Our target is the protein X component of pyruvate dehydrogenase: GSSGSSGIKILMPSLSPTMEEGNIVKWLKKEGEAVSAGDALCEIETDKAVVTLDASDDGILAKIVVEEGSKNIRLGSLIGLIVEEGEDWKHVSGPSSG

Our starting binder is a 120-residue nanobody: QVQLQESGGGLVQPGGSLRLSCAASGLIISINIMSWYRQAPGKERELVATTNLPGGPPQYADSVKGRFTISRDNAKNTVSLQMNSLKPEDTAVYYCNLLDLSSERFSNYWGQGTQVTVSS

Structure prediction before any mutation:
């Protein structure tokens, strides 16, 4: 056995003190697309506003776990995966819609 | 560090069956996804079957639905792939994969692969 790709989980963030869930309005990056720290990843609708979720690290968006248009996504839910630049992004296992 | 070891590959006639196993060592966690991929000569590695996130059903490539069954034994820390009604098109090296989701970062591990040959 050998190690493969690694990276960062993208979780539904706490965007306000009272937030329990949010809606994924739109993904602003596509699977396979390079991501720099500070880039907007997606738009999240909360009870107070639509805000962008910005990337905290450089990498490649390897997997969109929760598709745009999804509603009532609880705080802390896994919504995507980012691999380090140069890693194999096409063979990252994960849930699929279907 | 997780290590994966596949076993159960071999030569089988069309219509036959094989059962692959993958033993994971060094990682005992409940939050992971185990999958089987395969790679035929001259083709890209493709997903065959996945356990999916906890609470979700296993998922399969269309080409193997109804013929292959992935199953998991947490007590033995293994995942298996029962392959029935094998076809020459199933000939490939089969790889076990583990996606470790237990920490803030994810890690993705691969086995060395086991050869499955379906002879016509």

The site takes in target strand residues Ser2 to Lys9 and Leu81 to Val83, plus loop residues Gly1, Leu78, Glu84 and His91 to Ser96. Numbering runs sequentially along each chain, with no antibody scheme. Mutations are always in the binder, and the residues they touch are the target's. Every structure and outcome here is computed, and none is measured.

## Design 1: I33V and N52D

We begin by shortening Ile33 in CDR1 and making Asn52 in CDR2 acidic. Neither has contacts to describe, because the starting binder has no reliable placement. At first look, the pair is predicted to help binding greatly.

Val33 now rests against target Pro95, while Asp52 lies against Ser96 and hydrogen-bonds to its backbone. A compact hydrophobe plausibly suits the proline ring, but we cannot divide the credit. We carry both forward.

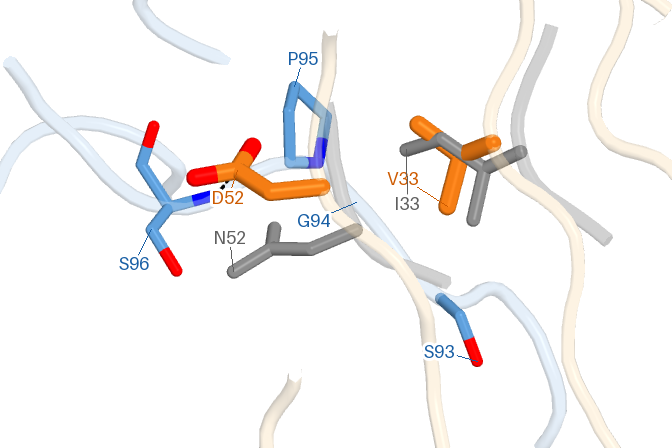
N52D and I33V beside target Ser93 to Ser96, with old side chains gray, new ones orange and target residues blue. These views use one predicted model apiece and draw its polar contacts as dashes; the description keeps to bonds found in a majority of the models.

## Design 2: V33G

Now we remove the side chain that meets target Pro95. V33G yields a binder expected to grip less firmly than the best design so far.

Gly33 makes no lasting contact. Binder Asp52 shifts from Ser96 to Pro95, and binder Tyr37 loses its hydrogen bond to Ser93. Valine may hold this target loop in position for its neighbors, and we keep it.

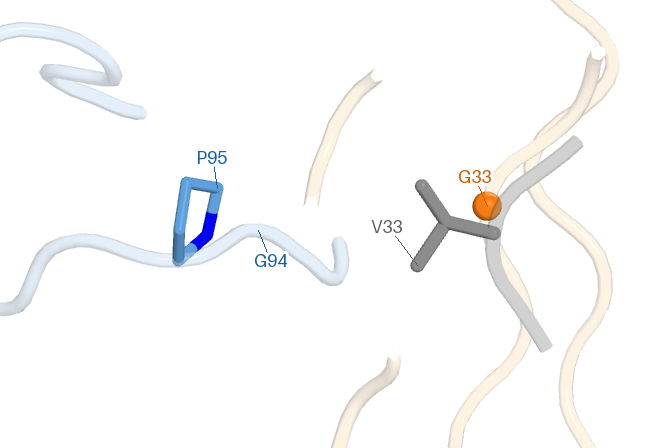
V33G with target Gly94 and Pro95.

## Design 3: F106W

Phe106 in CDR3 nestles against target Ser6 to Lys9 and Leu81 to Val83, pairing its backbone with Gly7. We examine binding with tryptophan there, and the computed result is a gain.

Trp106 keeps those contacts, reaches Ser5 and Val92, and hydrogen-bonds to the backbone at Ile8 and Ile82. Its larger ring probably fills the space better, and offers an NH that phenylalanine lacks. Elsewhere, binder Leu101 gains contact with Lys9, and binder Asn108 loses a hydrogen bond to His91. We keep F106W.

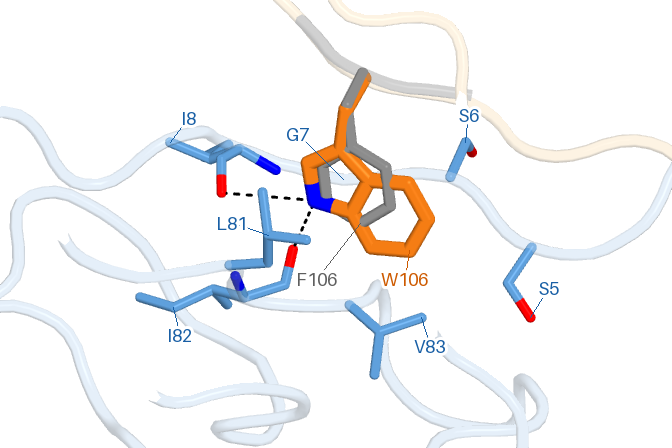
F106W among target Ser5 to Ile8 and Leu81 to Val83.

## Design 4: L53D

Leu53 in CDR2 leans on target Pro95. With aspartate in its place, the binder is predicted to associate far less readily than the best design so far.

Asp53 finds no steady partner, and binder Ser35 loses its hydrogen bond to Ser93. A second negative charge beside binder Asp52 may unsettle the loop. Leucine stays.

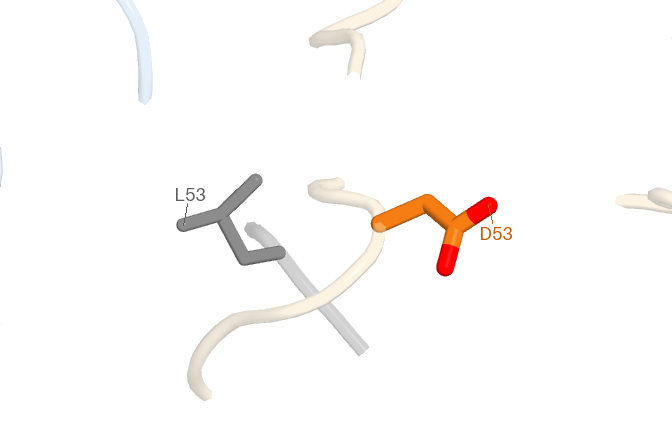
L53D, with the old binder laid onto the new pose and no target residue near enough to draw.

## Design 5: N108G

Asn108 in CDR3 pairs its backbone with target Gly4 and Ser5, while its side chain touches Ser5 and bonds to that residue's backbone. If we introduce glycine, the modelled verdict is severe impairment.

The binder no longer has a dependable placement. Glycine can still form backbone bonds, so the lost side chain and added flexibility are the likelier causes. We keep asparagine.

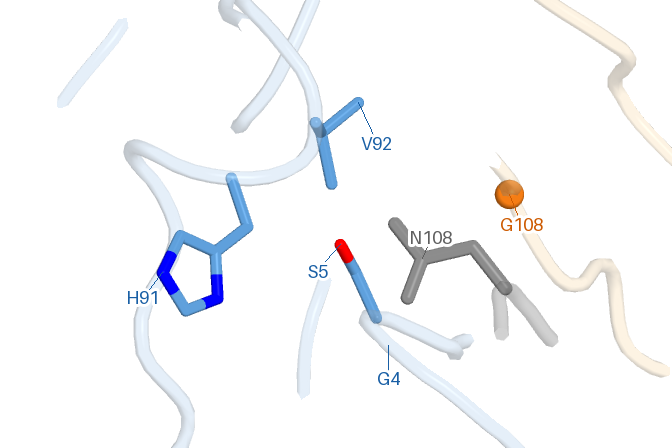
N108G with target Gly4, Ser5, His91 and Val92.

## Design 6: R105L

Arg105 in CDR3 lies against target Gly7 and forms a salt bridge with Glu84. The binder bearing leucine here is predicted to stick far worse than the best design so far.

No convincing complex emerges. Leucine cannot pair with a carboxylate, which suggests that the salt bridge matters. Arginine stays.

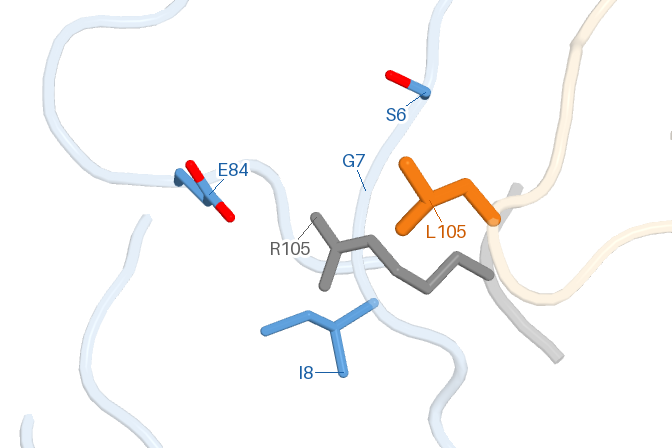
R105L with target Ser6 to Ile8 and Glu84.

## Design 7: L99V, S103A and Y109Q

In CDR3, Leu99 touches target Leu81, Ser103 bonds through its backbone to Lys9, and Tyr109 rests on Ser3. On a quick reading of the prediction, changing them to valine, alanine and glutamine seems to help binding.

Val99 now meets Ser93, Ala103 keeps the backbone bond, and Gln109 only brushes Ser2 to Gly4. Binder Ser107 gains contact with Ser6, while binder Leu101 stops packing against Lys9. These contacts do not clearly explain the gain. All three mutations go forward together.

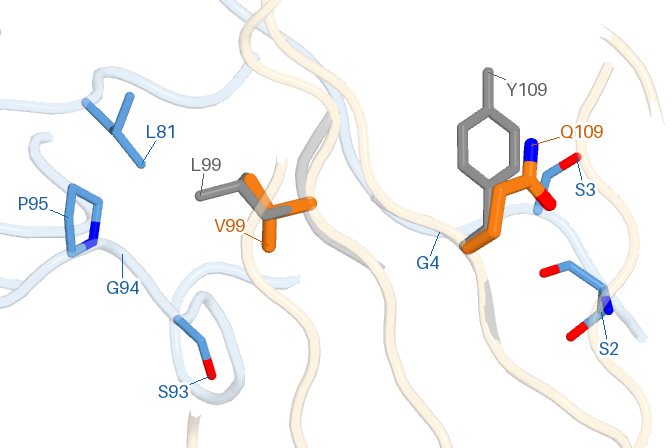
L99V and Y109Q with target Ser2 to Gly4, Leu81 and Ser93 to Pro95.

## Design 8: P57K

Pro57 in CDR2 just grazes target Ser96. P57K yields a binder expected to grip about as firmly as the best design so far.

Lys57 has no lasting contact, so this position probably lies at the edge of the interface. We stay with proline.

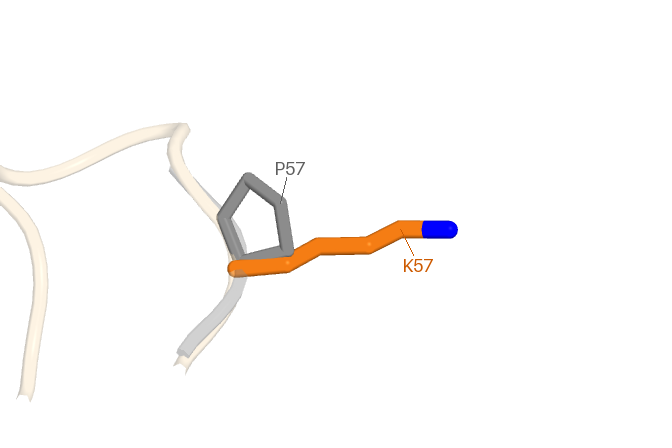
P57K, with no target residue close enough to draw.

## Design 9: S102Y, R105N and S107E

Back in CDR3, Ser102 skims target Lys9, Arg105 meets Gly7 and Glu84, and Ser107 rests on Ser6. We examine tyrosine, asparagine and glutamate in their places, and the computed result is a large loss of binding.

The binder's position becomes uncertain. Losing the salt bridge again could be enough, though either serine replacement may contribute. We keep none.

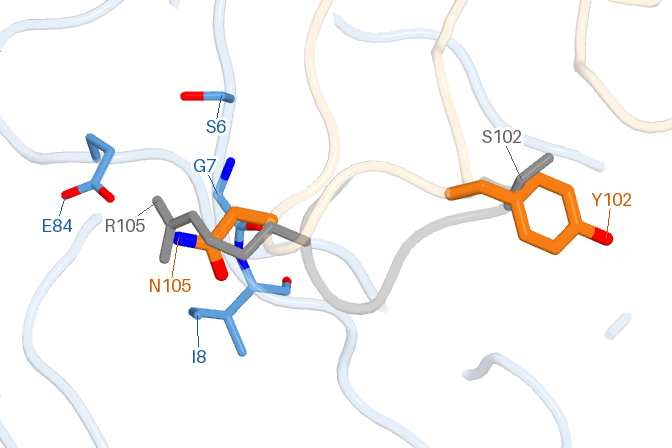
R105N and S102Y laid onto the earlier pose, with target Ser6 to Ile8 and Glu84.

## Design 10: S35D and S107Y

Ser35 in CDR1 hydrogen-bonds to target Ser93, and Ser107 sits against Ser6. With aspartate and tyrosine there, the binder is modelled to associate far less readily.

We have no trustworthy arrangement to inspect. A buried charge at 35 or crowding at 107 could be responsible. Both serines stay.

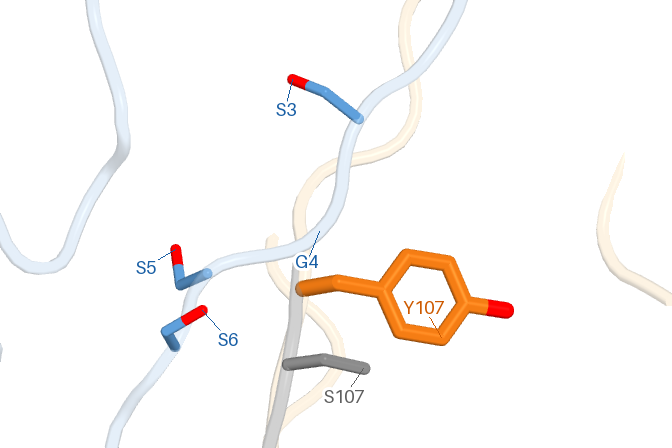
S107Y beside target Ser3 to Ser6.

## Design 11: L101H and S102V

Leu101 in CDR3 touches target Leu78 and Pro95 and bonds through its backbone to Lys9, which binder Ser102 grazes. If we introduce histidine and valine, the predicted verdict is strong impairment.

The complex loses its definition. Polar histidine may suit that hydrophobic patch poorly, or branched valine may strain the loop. We discard both.

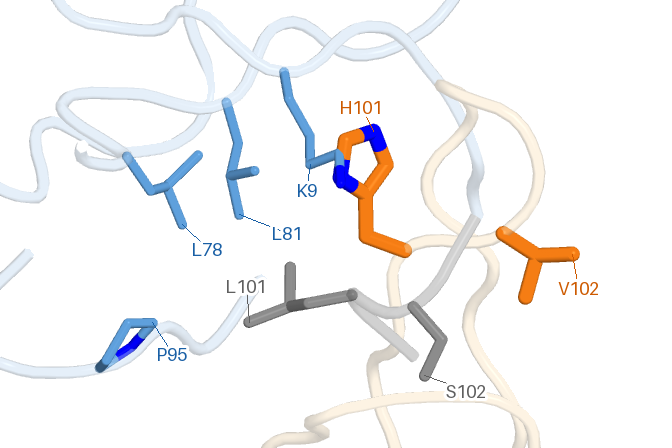
L101H and S102V laid onto the earlier pose, with target Lys9, Leu78, Leu81 and Pro95.

## Design 12: V33P, L101Q and S107G

Val33 now covers target Gly94 and Pro95, Leu101 meets Lys9, Leu78 and Pro95, and Ser107 touches Ser6. The binder bearing proline, glutamine and glycine there is expected to stick far worse than the best design so far.

It cannot be placed reliably. Two hydrophobic partners of Pro95 change at once, and proline and glycine may also disturb the backbone. None goes forward.

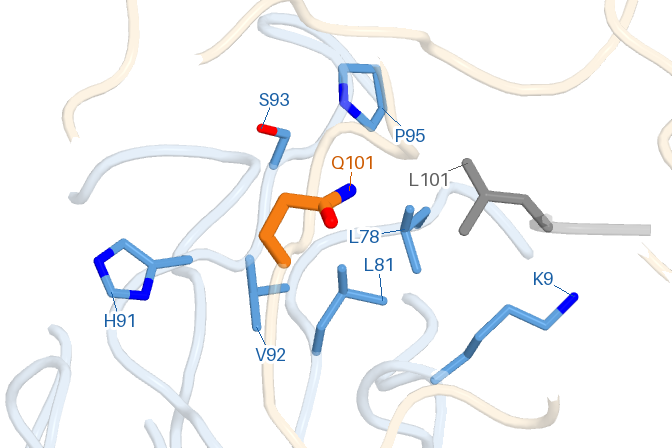
L101Q laid onto the earlier pose, with target Lys9, Leu78, Leu81, His91 to Ser93 and Pro95.

## Design 13: D52L, W106Q and N108G

Asp52 touches target Pro95 and hydrogen-bonds to Ser96, Trp106 spans both strands, and Asn108 pairs with Gly4 and Ser5. At a glance, the prediction is that leucine, glutamine and glycine here hurt binding badly.

No clear binding mode remains. N108G was already very damaging alone, so we learn little about the other two. We drop all three.

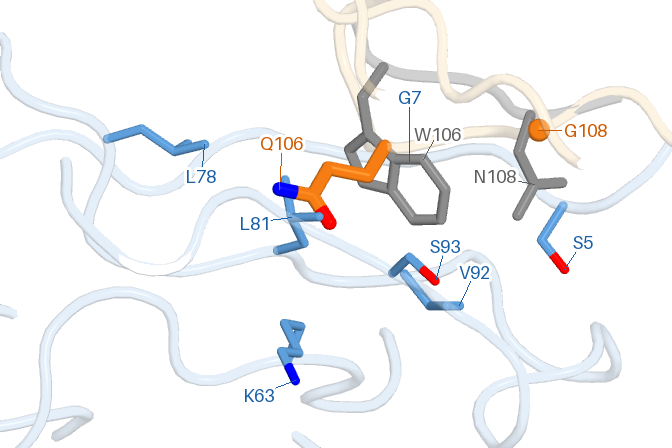
W106Q and N108G laid onto the earlier pose, with target residues including Ser5, Gly7, Leu81 and Val92.

## Design 14: I31N, V33I and W106F

Ile31 in CDR1, which has no steady contact, becomes asparagine. Val33, on target Gly94 and Pro95, and Trp106, across the strands, revert to their starting residues. This yields a binder predicted to grip far less firmly.

Its placement is unresolved. The loss fits tryptophan's earlier advantage over phenylalanine, although the CDR1 mutations may add to it. We keep none.

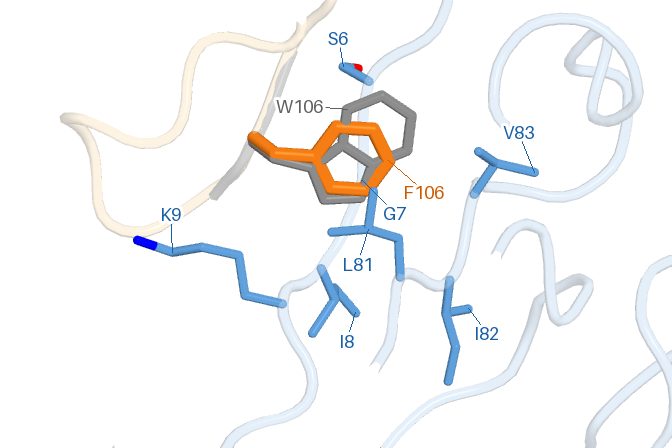
W106F among target Ser6 to Lys9 and Leu81 to Val83.

## Design 15: D52H and W106S

Histidine replaces the aspartate bonded to target Ser96, and serine replaces the tryptophan spanning the strands. When we examine binding, the computed result is a heavy loss against the best design so far.

No credible complex results. Serine presumably leaves the ring's space empty, and histidine may not reproduce aspartate's hydrogen bonds. Both are set aside.

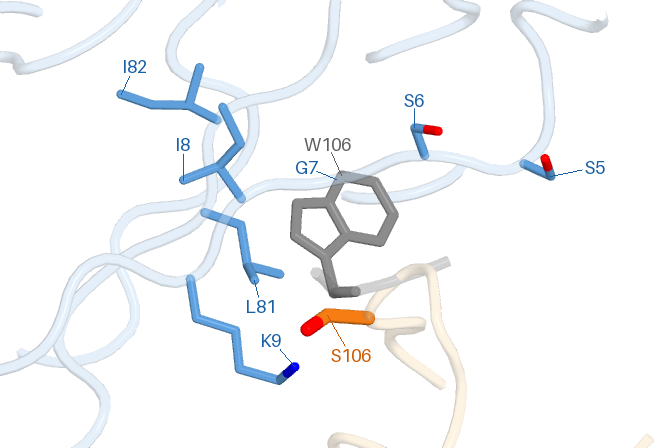
W106S with target Ser5 to Lys9, Leu81 and Ile82.

## Design 16: L53R

We return to Leu53, against target Pro95. With arginine there, the binder is predicted to associate about as readily as the best design so far.

Arg53 holds no steady contact, while binder Glu44 gains a salt bridge with target Lys90, which may compensate. The leucine contact seems dispensable, pointing to negative charge as the trouble with L53D. With no clear gain, leucine stays.

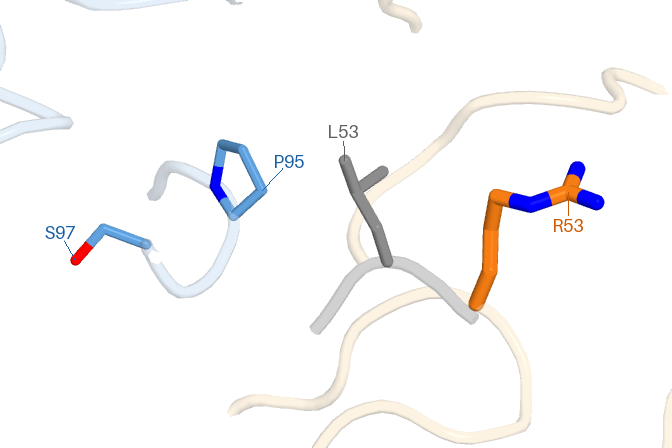
L53R with target Pro95 and Ser97.

## Design 17: A103E, W106S and N108H

Ala103 bonds through its backbone to target Lys9, Trp106 covers both strands, and Asn108 pairs with Gly4 and Ser5. If we introduce glutamate, serine and histidine, the modelled verdict is major impairment.

The binder finds no settled position. Losing the tryptophan ring is a likely cause, but it is not isolated here. None is kept.

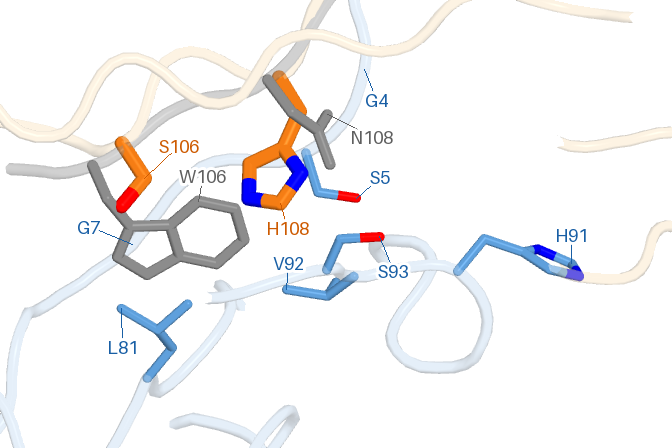
W106S and N108H laid onto the earlier pose, with target Gly4, Ser5, Gly7, Leu81 and His91 to Ser93.

## What the predictions favor

The best overall is design 7, carrying I33V, N52D, L99V, S103A, F106W and Y109Q. Its interface is confidently modelled, and it is predicted to bind far better than the start.

Here is its sequence: QVQLQESGGGLVQPGGSLRLSCAASGLIISINVMSWYRQAPGKERELVATTDLPGGPPQYADSVKGRFTISRDNAKNTVSLQMNSLKPEDTAVYYCNLVDLSAERWSNQWGQGTQVTVSS

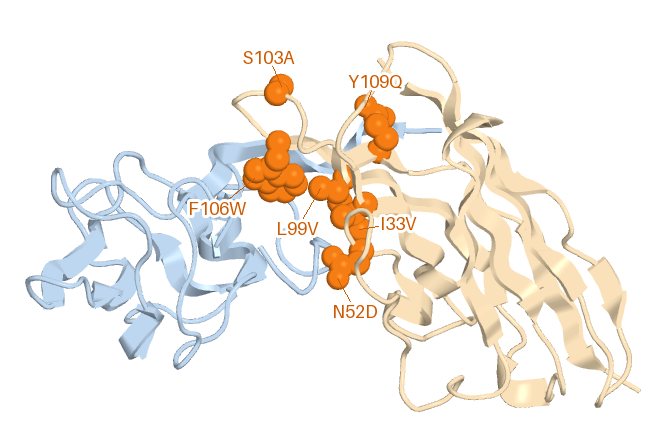
The whole final complex, with the target pale blue, the binder pale orange and side chains that differ from the start as orange spheres.

So what does this target want? The predictions favor a CDR3 that pairs its backbone with the target's first strand. On the binder, that goes with tryptophan at 106 for broad packing and hydrogen bonding, arginine at 105 facing target Glu84, and asparagine at 108 beside target Ser5. Framework Trp110 extends the pairing to target Ser2.

Around target Pro95, they favor hydrophobic side chains, a compact valine at 33 and leucine at 101. The target's serines take polar partners, binder Asp52 for Ser96 and binder Ser35 and Tyr37 for Ser93. The evidence is weaker for 35, 52 and 101, which change only alongside other positions, and for 37 and 110, which never change.

The predictions argue against glycine at 33 or 108, an acid at 53, a neutral residue at 105 and anything smaller than tryptophan at 106. Positions 53 and 57 each tolerate a positive charge, with no expected gain.